# Nanobody variants against a Lysobacter DUF2845 protein

The target is a DUF2845 domain-containing protein from Lysobacter, possibly just one domain of it. The site lies mostly on beta strands, where charged side chains are interspersed with small hydrophobic patches.

Target sequence: MFAFTLLAASSAQAAESYAFGNRVLTVGDTAGKLVELAGSPVHKEPVENKFGAHEAERWEFRRDDKTLLVTIRDGKVYQIDEVY

Starting nanobody (VHH): EVQLVESGGGLVQPGGSLRLSCAASGFTFEYSVMSWVRQAPGKGLEWIGRIHGSGVIAYNPSLKSLVTISRDNSKNTLYLQMNSLRAEDTATYYCAKVDYLAISGNGLDGLDYWGQGTTVTVSS

Predicted starting complex, target first:
Amino acid sequence: MFAFTLLAASSAQAAESYAFGNRVLTVGDTAGKLVELAGSPVHKEPVENKFGAHEAERWEFRRDDKTLLVTIRDGKVYQIDEVY
Amino acid sequence: EVQLVESGGGLVQPGGSLRLSCAASGFTFEYSVMSWVRQAPGKGLEWIGRIHGSGVIAYNPSLKSLVTISRDNSKNTLYLQMNSLRAEDTATYYCAKVDYLAISGNGLDGLDYWGQGTTVTVSS
Repeated sequence: MFAFTLLAASSAQAAESYAFGNRVLTVGDTAGKLVELAGSPVHKEPVENKFGAHEAERWEFRRDDKTLLVTIRDGKVYQIDEVY
Repeated sequence: EVQLVESGGGLVQPGGSLRLSCAASGFTFEYSVMSWVRQAPGKGLEWIGRIHGSGVIAYNPSLKSLVTISRDNSKNTLYLQMNSLRAEDTATYYCAKVDYLAISGNGLDGLDYWGQGTTVTVSS
């Protein structure tokens, strides 16, 4: 339903997977697979918990007209976000 | 202790502009994800947008044309620029720190520290 595609109306979307051509990155995949698919990120930003410990990193990738943000935790893809 | 203090609210005429500031302390601001949220009188919370430490911004699409979020990591300060203000933009404006893994489409989930807010009134 087009009104209920409002899940796609946000300028940012969390996703379970992201396609790189005919290959797919999925939550739970290794950071190594991400590098193989997307190359090096343009930026890596620490993600700190409330005690100041670095529990994850957010990796940024430039895509045509969006930024792909991939949260890496314990060497694996934890979360994928697209920001337009 | 995390502290967030908004400032810059006040009375503004329709069509006017206003810049809000949020002074932050008690955490590593440059690594934080920060949000702006507003609440009009008698209404629920409305997410405005969030900004990552790197400067990447996600906006509420309904407000994207009206606002600009920025940050100055050297001053531990978050900003909200608002232009072409209308009566319906009258609200209390809050800055909030996003919990470290709480990124969602509507942006209201995972806001674990809030300022006390600054009130903007748009009236002739």

All structures and outcomes here are computed, so experiments might tell a different story. Numbering runs sequentially along each chain, without an antibody scheme, and every edit is to the binder.

## Round 1

With leucine in place of Tyr31 and glycine in place of Leu101, predicted binding is much weaker than at the start. In CDR1, Tyr31 lies against target Pro46 and Glu48; in CDR3, Leu101 meets target Arg73 and Tyr78. Both edits remove packing surface, but the variant cannot be placed reliably, and their effects are inseparable.

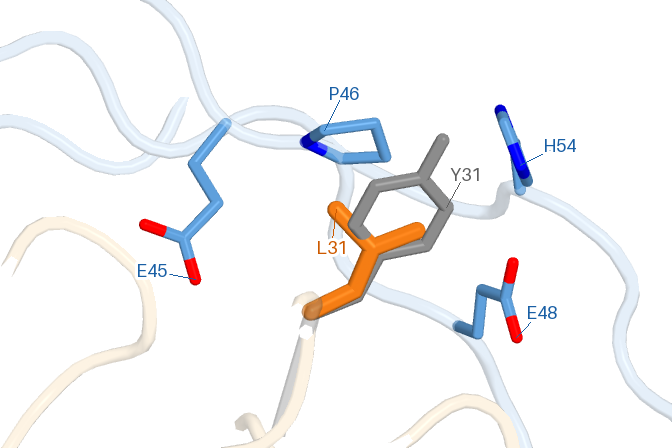
Leucine in place of Tyr31, overlaid on the earlier pose near target Pro46 and Glu48, with the old side chain gray, the new orange and the target blue. Here and below, any dashes link polar atoms that lie close in one sampled model; only those that persist from model to model count as bonds in the text.

## Round 2

Phenylalanine in place of Leu101 is predicted to be damaging. The ring may lack room beside target Arg73 and Tyr78 in this version of the loop, although the pose is too uncertain to tell.

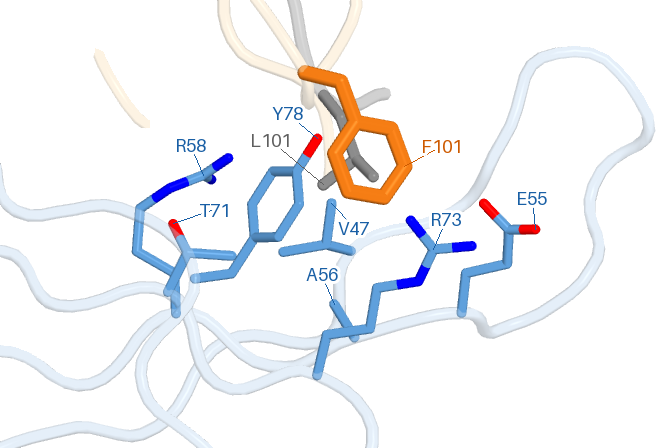
Phenylalanine in place of Leu101, near target Arg73 and Tyr78.

## Round 3

Phenylalanine in place of Ser54 and isoleucine in place of Leu101 send computed binding sharply down. In CDR2, Ser54 touches target His43 and hydrogen-bonds to Glu60 and, through its backbone, Glu45. Without a dependable pose, neither the ring nor isoleucine's different branching can be singled out.

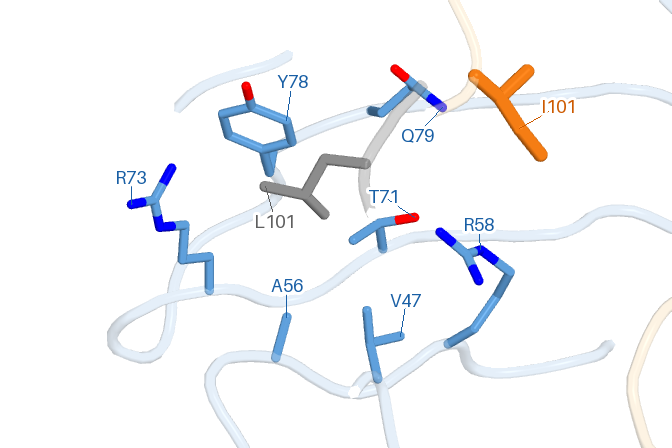
Isoleucine in place of Leu101, overlaid on the earlier pose near target Arg73 and Tyr78.

## Round 4

With lysine in place of Ser54, predicted affinity is lower. A positive charge might seem suited to serine's acidic target partners, Glu45 and Glu60, but no reliable complex emerges to explain the result.

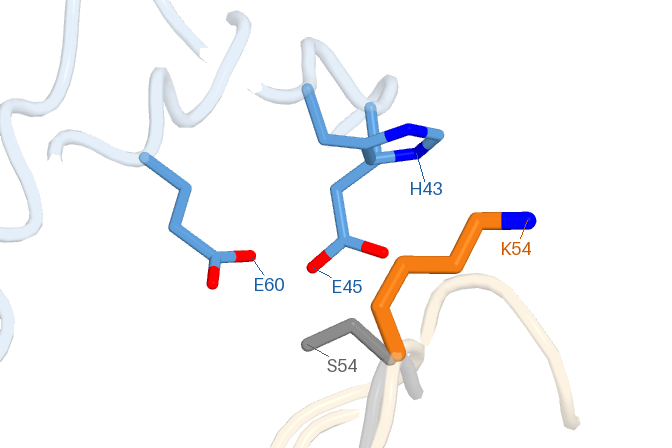
Lysine in place of Ser54, near target His43, Glu45 and Glu60.

## Round 5

Glutamate in place of Val56 and glutamine in place of Ile57 are predicted to be very damaging. Val56 rests on target Val83, which Ile57 only grazes. Polar replacements plausibly suit this hydrophobic spot poorly, though their placement is unresolved. The start remains the running best.

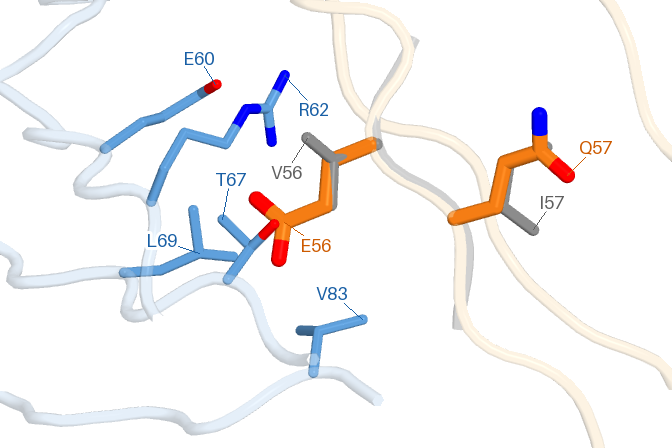
Glutamate and glutamine in place of Val56 and Ile57, overlaid on the earlier pose near target Val83.

## Round 6

With asparagine in place of Tyr100 and phenylalanine in place of Leu101, predicted binding is stronger, and both edits carry forward.

Tyr100 spans target Val47, Glu48, Asn49 and Glu55. The smaller asparagine keeps Val47 and trades a hydrogen bond to Glu55 for one to the Glu48 backbone. Phe101 retains leucine's partners and adds target Val47, Asn49, Glu55 and Ala56. Since phenylalanine alone is unfavorable in round 2, the two rings probably compete for one surface.

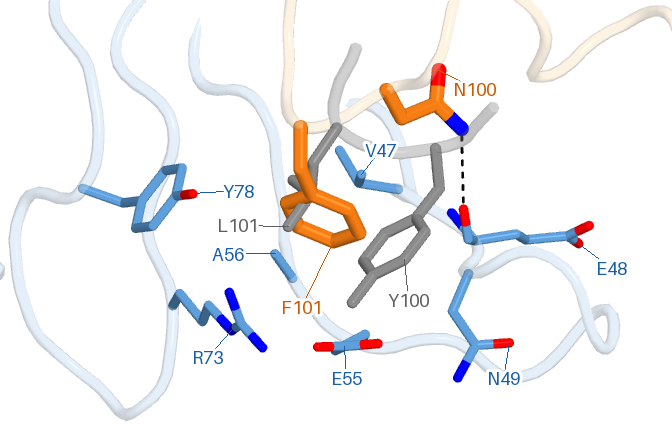
Asparagine and phenylalanine in place of Tyr100 and Leu101, near target Val47, Glu55 and Tyr78.

## Round 7

Alanine in place of Tyr31 gives lower predicted affinity than the new running best. The pose is uncertain, but a methyl group is unlikely to cover target Pro46 and Glu48 as the ring does.

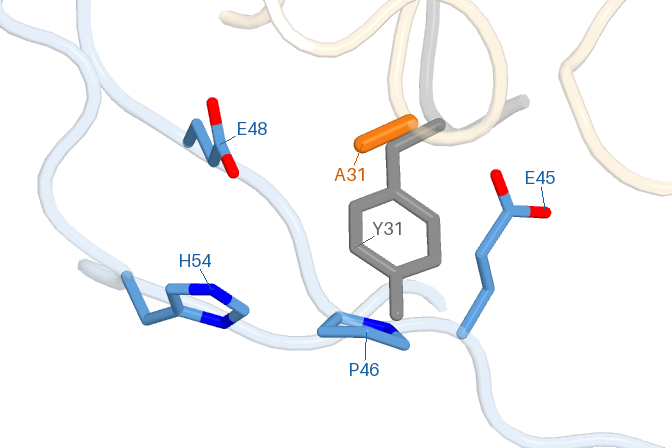
Alanine in place of Tyr31, near target Pro46 and Glu48.

## Round 8

The variant with lysine in place of Tyr31 and serine in place of Gly53 is expected to be a weaker binder. It removes the ring from target Pro46 and adds a side chain beside target Glu45. Either could matter, and no trustworthy structure distinguishes them.

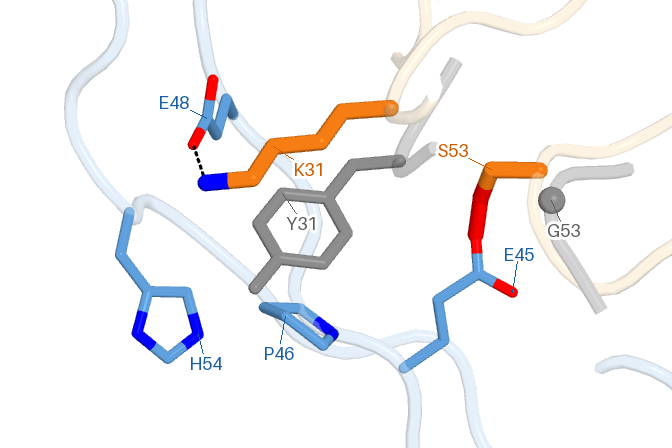
Lysine and serine in place of Tyr31 and Gly53, near target Glu45, Pro46 and Glu48.

## Round 9

With arginine in place of Tyr31, computed binding goes down. Arginine could in principle pair with target Glu48, yet the complex is poorly defined. Charge seems a poor substitute for tyrosine's packing.

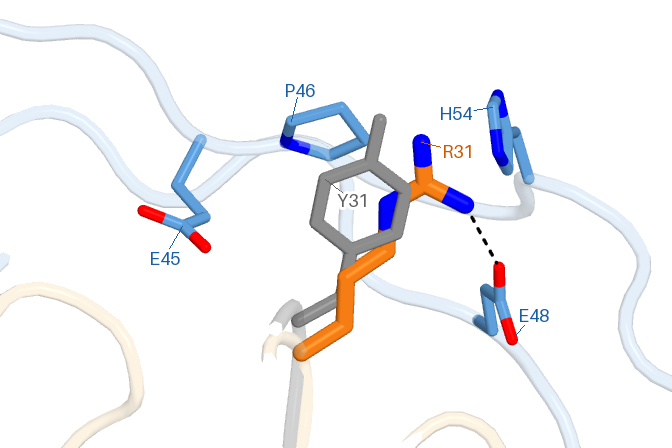
Arginine in place of Tyr31, near target Pro46 and Glu48.

## Round 10

Tyrosine in place of His52 is predicted to be advantageous and joins the running best. Histidine contacts target Leu69; tyrosine also reaches Arg58 and Val83 and hydrogen-bonds to Asp81. A longer aromatic with a polar tip apparently suits this mixed surface. Elsewhere, binder Asn100 rearranges its hydrogen bonds, and binder Asp112 gains a salt bridge to target Lys50.

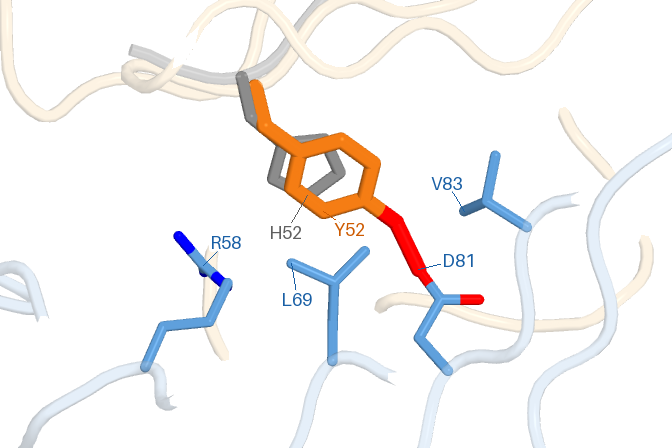
Tyrosine in place of His52, near target Arg58, Leu69, Asp81 and Val83.

## Round 11

Methionine in place of Ser54 is predicted to be tolerated, with essentially no change, so serine stays. Methionine loses the hydrogen bond to target Glu60 but keeps the backbone bond to Glu45 and lies along both, plus His43 and Arg58. That packing may offset the losses, which include binder Asp112's salt bridge.

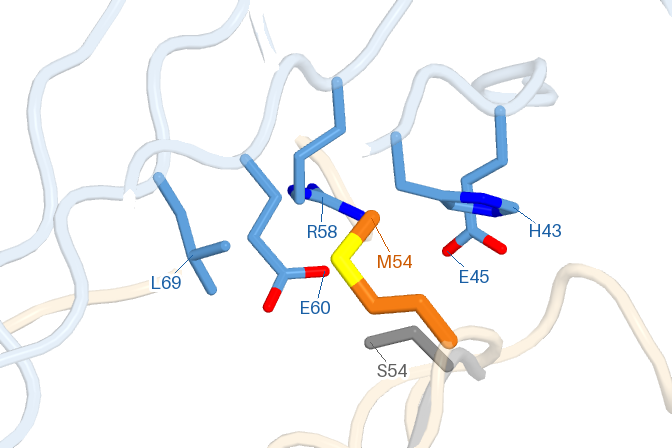
Methionine in place of Ser54, near target His43, Glu45 and Glu60.

## Round 12

With asparagine in place of Gly53, predicted affinity is far lower. Where glycine skims target Glu45, asparagine presses against it and hydrogen-bonds to target Arg58. However, binder Ser54 loses its bond to target Glu60, and binder Thr28 and Asp112 also lose contacts. A side chain here may disturb the wider fit.

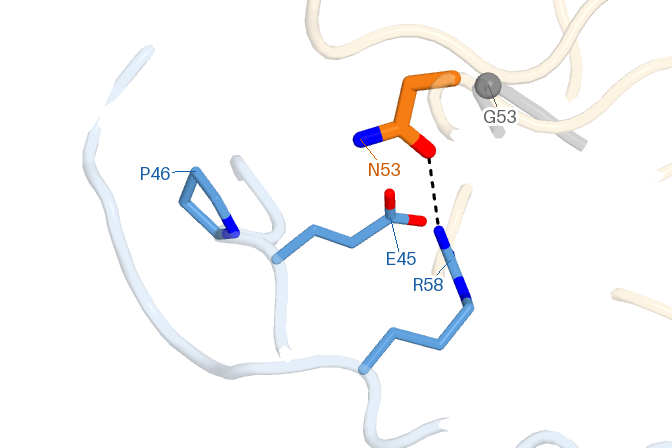
Asparagine in place of Gly53, near target Glu45 and Arg58.

## Round 13

Methionine in place of Ile57 and leucine in place of Tyr59 make predicted binding weaker. Position 57 remains peripheral to target Val83, while position 59 stays bonded to target Ser11 but loses the backbone-to-backbone pairing. Binder Ser54's bond to target Glu45 also goes, suggesting that CDR2 sits less well.

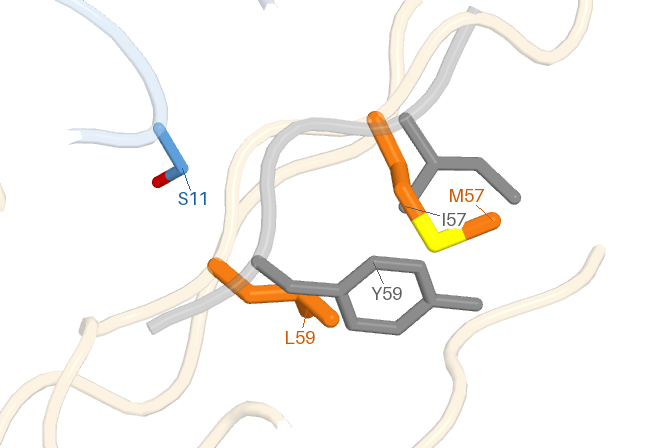
Methionine and leucine in place of Ile57 and Tyr59, with target Ser11.

## Round 14

With proline in place of Asn100 and glutamine in place of Ala102, computed binding goes up, and both enter the running best. Proline keeps the contact with target Val47 and the backbone bond to Gln79 but gives up hydrogen bonds to Glu48 and Arg58. Glutamine, like alanine, hardly reaches target Gln79. The contacts do not explain the gain; proline may stiffen the loop, but neither edit is tested alone.

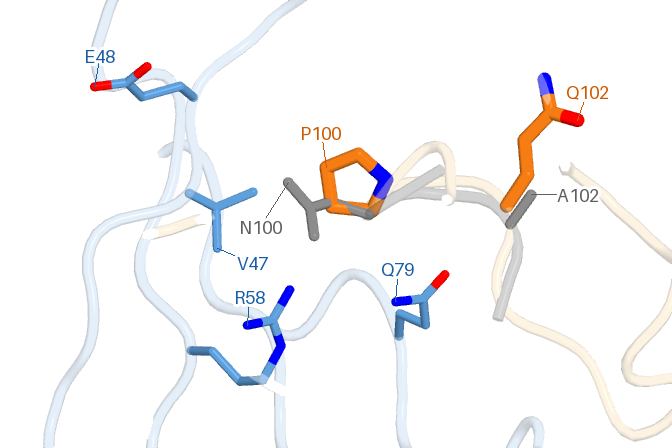
Proline and glutamine in place of Asn100 and Ala102, near target Val47 and Gln79.

## Round 15

Aspartate in place of Pro100 and leucine in place of Phe101 are predicted to be damaging. Aspartate gains a salt bridge to target Arg58, but leucine lets go of target Asn49 and Ala56, and binder Gly53 loses its backbone bond to target Glu45. The charge pair apparently cannot compensate.

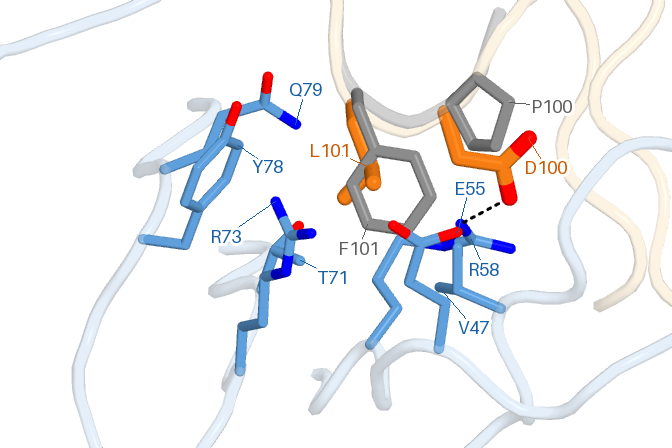
Aspartate and leucine in place of Pro100 and Phe101, near target Arg58 and Tyr78.

## Round 16

With tryptophan in place of Tyr31 and arginine in place of Phe101, the design is expected to be a much weaker binder. The edits replace the rings that meet target Pro46 and Val47, respectively. No credible pose results, so the cause stays open.

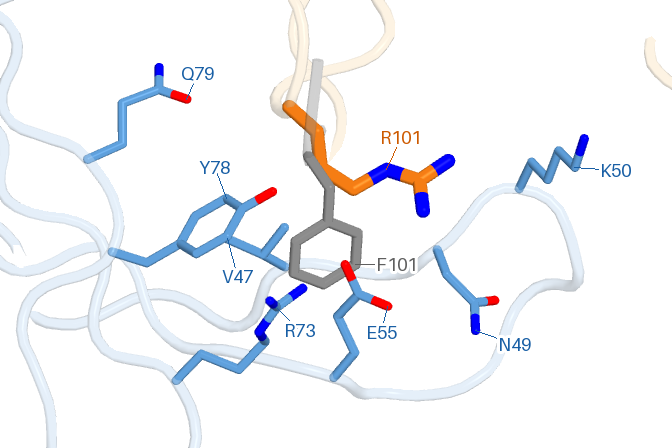
Arginine in place of Phe101, near target Val47, Glu55 and Tyr78.

## Round 17

Aspartate in place of Arg50 and methionine in place of Phe101 lower predicted affinity. Arg50's salt bridge to target Asp81 disappears, as do binder Tyr52's bond to that residue and CDR3's backbone bonds to target Gln79. Methionine covers much of phenylalanine's patch. Charge reversal near an acid is a plausible cause, though not isolated.

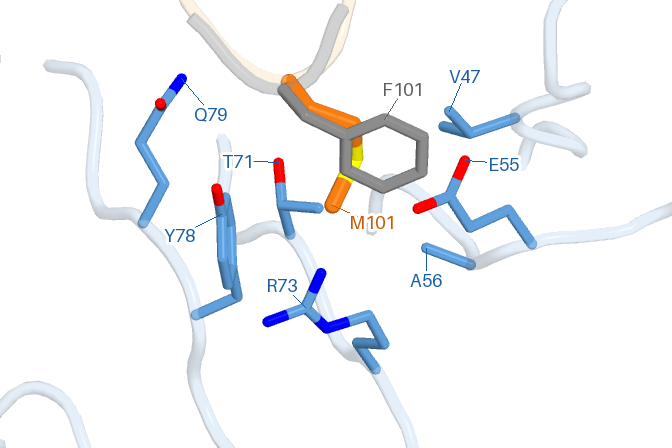
Methionine in place of Phe101, near target Val47, Ala56 and Tyr78.

## Round 18

With leucine in place of Ile57 and valine in place of Ala58, predicted binding is weaker. Position 57 stays marginal, while valine adds target Ser11 and Ala12 to alanine's contact with Val83. Binder Arg50 and Tyr52, however, both lose their bonds to target Asp81, perhaps because the altered packing nudges CDR2.

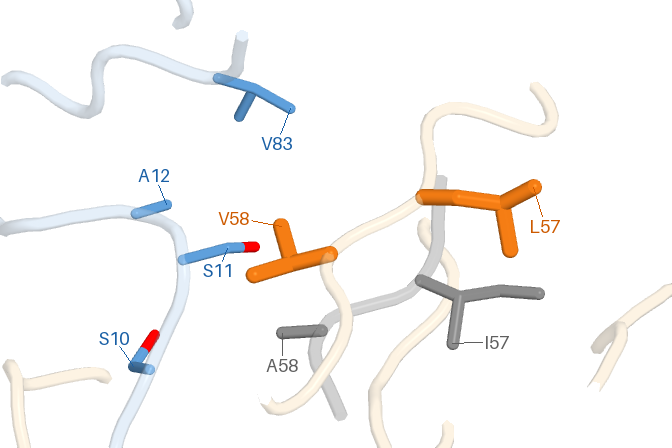
Leucine and valine in place of Ile57 and Ala58, near target Ser11, Ala12 and Val83.

## Round 19

Isoleucine in place of Phe29 and lysine in place of Tyr31 bring computed binding far down. Lysine trades tyrosine's packing for a salt bridge to target Glu48. The pose shifts, and binder Thr28 and Ser54 lose hydrogen bonds to target Glu48 and Glu60. Position 29 has no stable target contact either way, so any effect there is probably on loop shape.

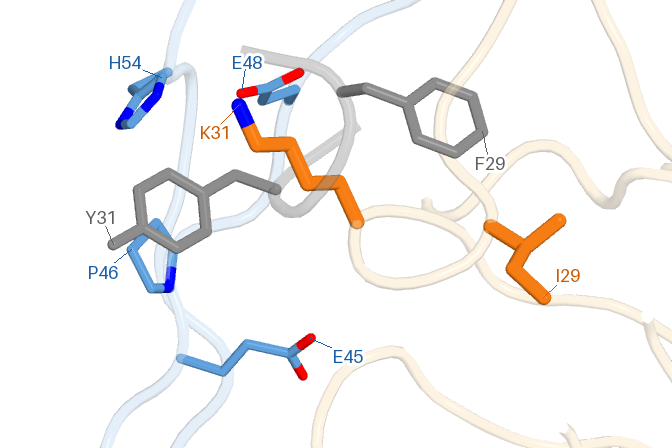
Isoleucine and lysine in place of Phe29 and Tyr31, with target Pro46 and Glu48.

## The overall best design

The best design comes from round 14 and carries Tyr52, Pro100, Phe101 and Gln102. Its predicted binding is much stronger than the start's, with a confidently modelled interface.

Its sequence: EVQLVESGGGLVQPGGSLRLSCAASGFTFEYSVMSWVRQAPGKGLEWIGRIYGSGVIAYNPSLKSLVTISRDNSKNTLYLQMNSLRAEDTATYYCAKVDPFQISGNGLDGLDYWGQGTTVTVSS

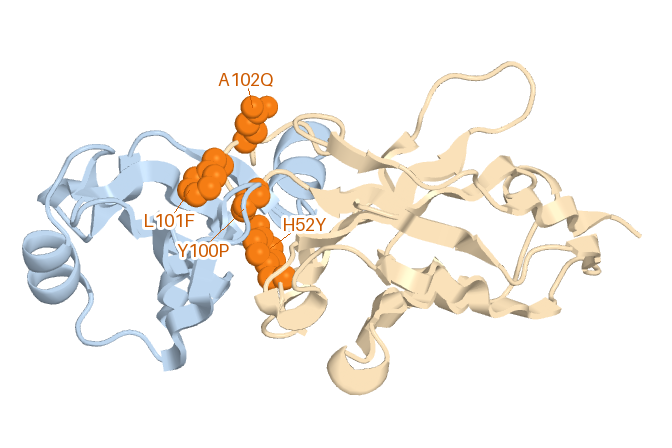
The whole complex, with the target pale blue, the binder pale orange and side chains that differ from the start as orange spheres.

## What this target wants

The predictions favor aromatic residues in all three binder loops: Tyr31 against target Pro46 and Glu48, Tyr52 reaching from target Leu69 to Asp81, and Phe101 across target Val47, Ala56 and Tyr78. Phenylalanine is favored when position 100 is compact, as with asparagine or proline.

Around these, they favor a positive Arg50 opposite target Asp81, glycine at 53, and small hydrophobic residues at 56 and 58 against target Val83. Binder Thr28 hydrogen-bonds to target Glu48, and the binder's backbone bonds to target Ser11, Glu45, Tyr78 and Gln79. Position 54 accepts serine or methionine.

They disfavor alanine or a positive charge at 31, lysine at 54, polar residues at 56 and 57 together, and Tyr100 beside Phe101. They also warn against judging an edit by its new contacts alone, since several variants gain one locally while losing established bonds elsewhere.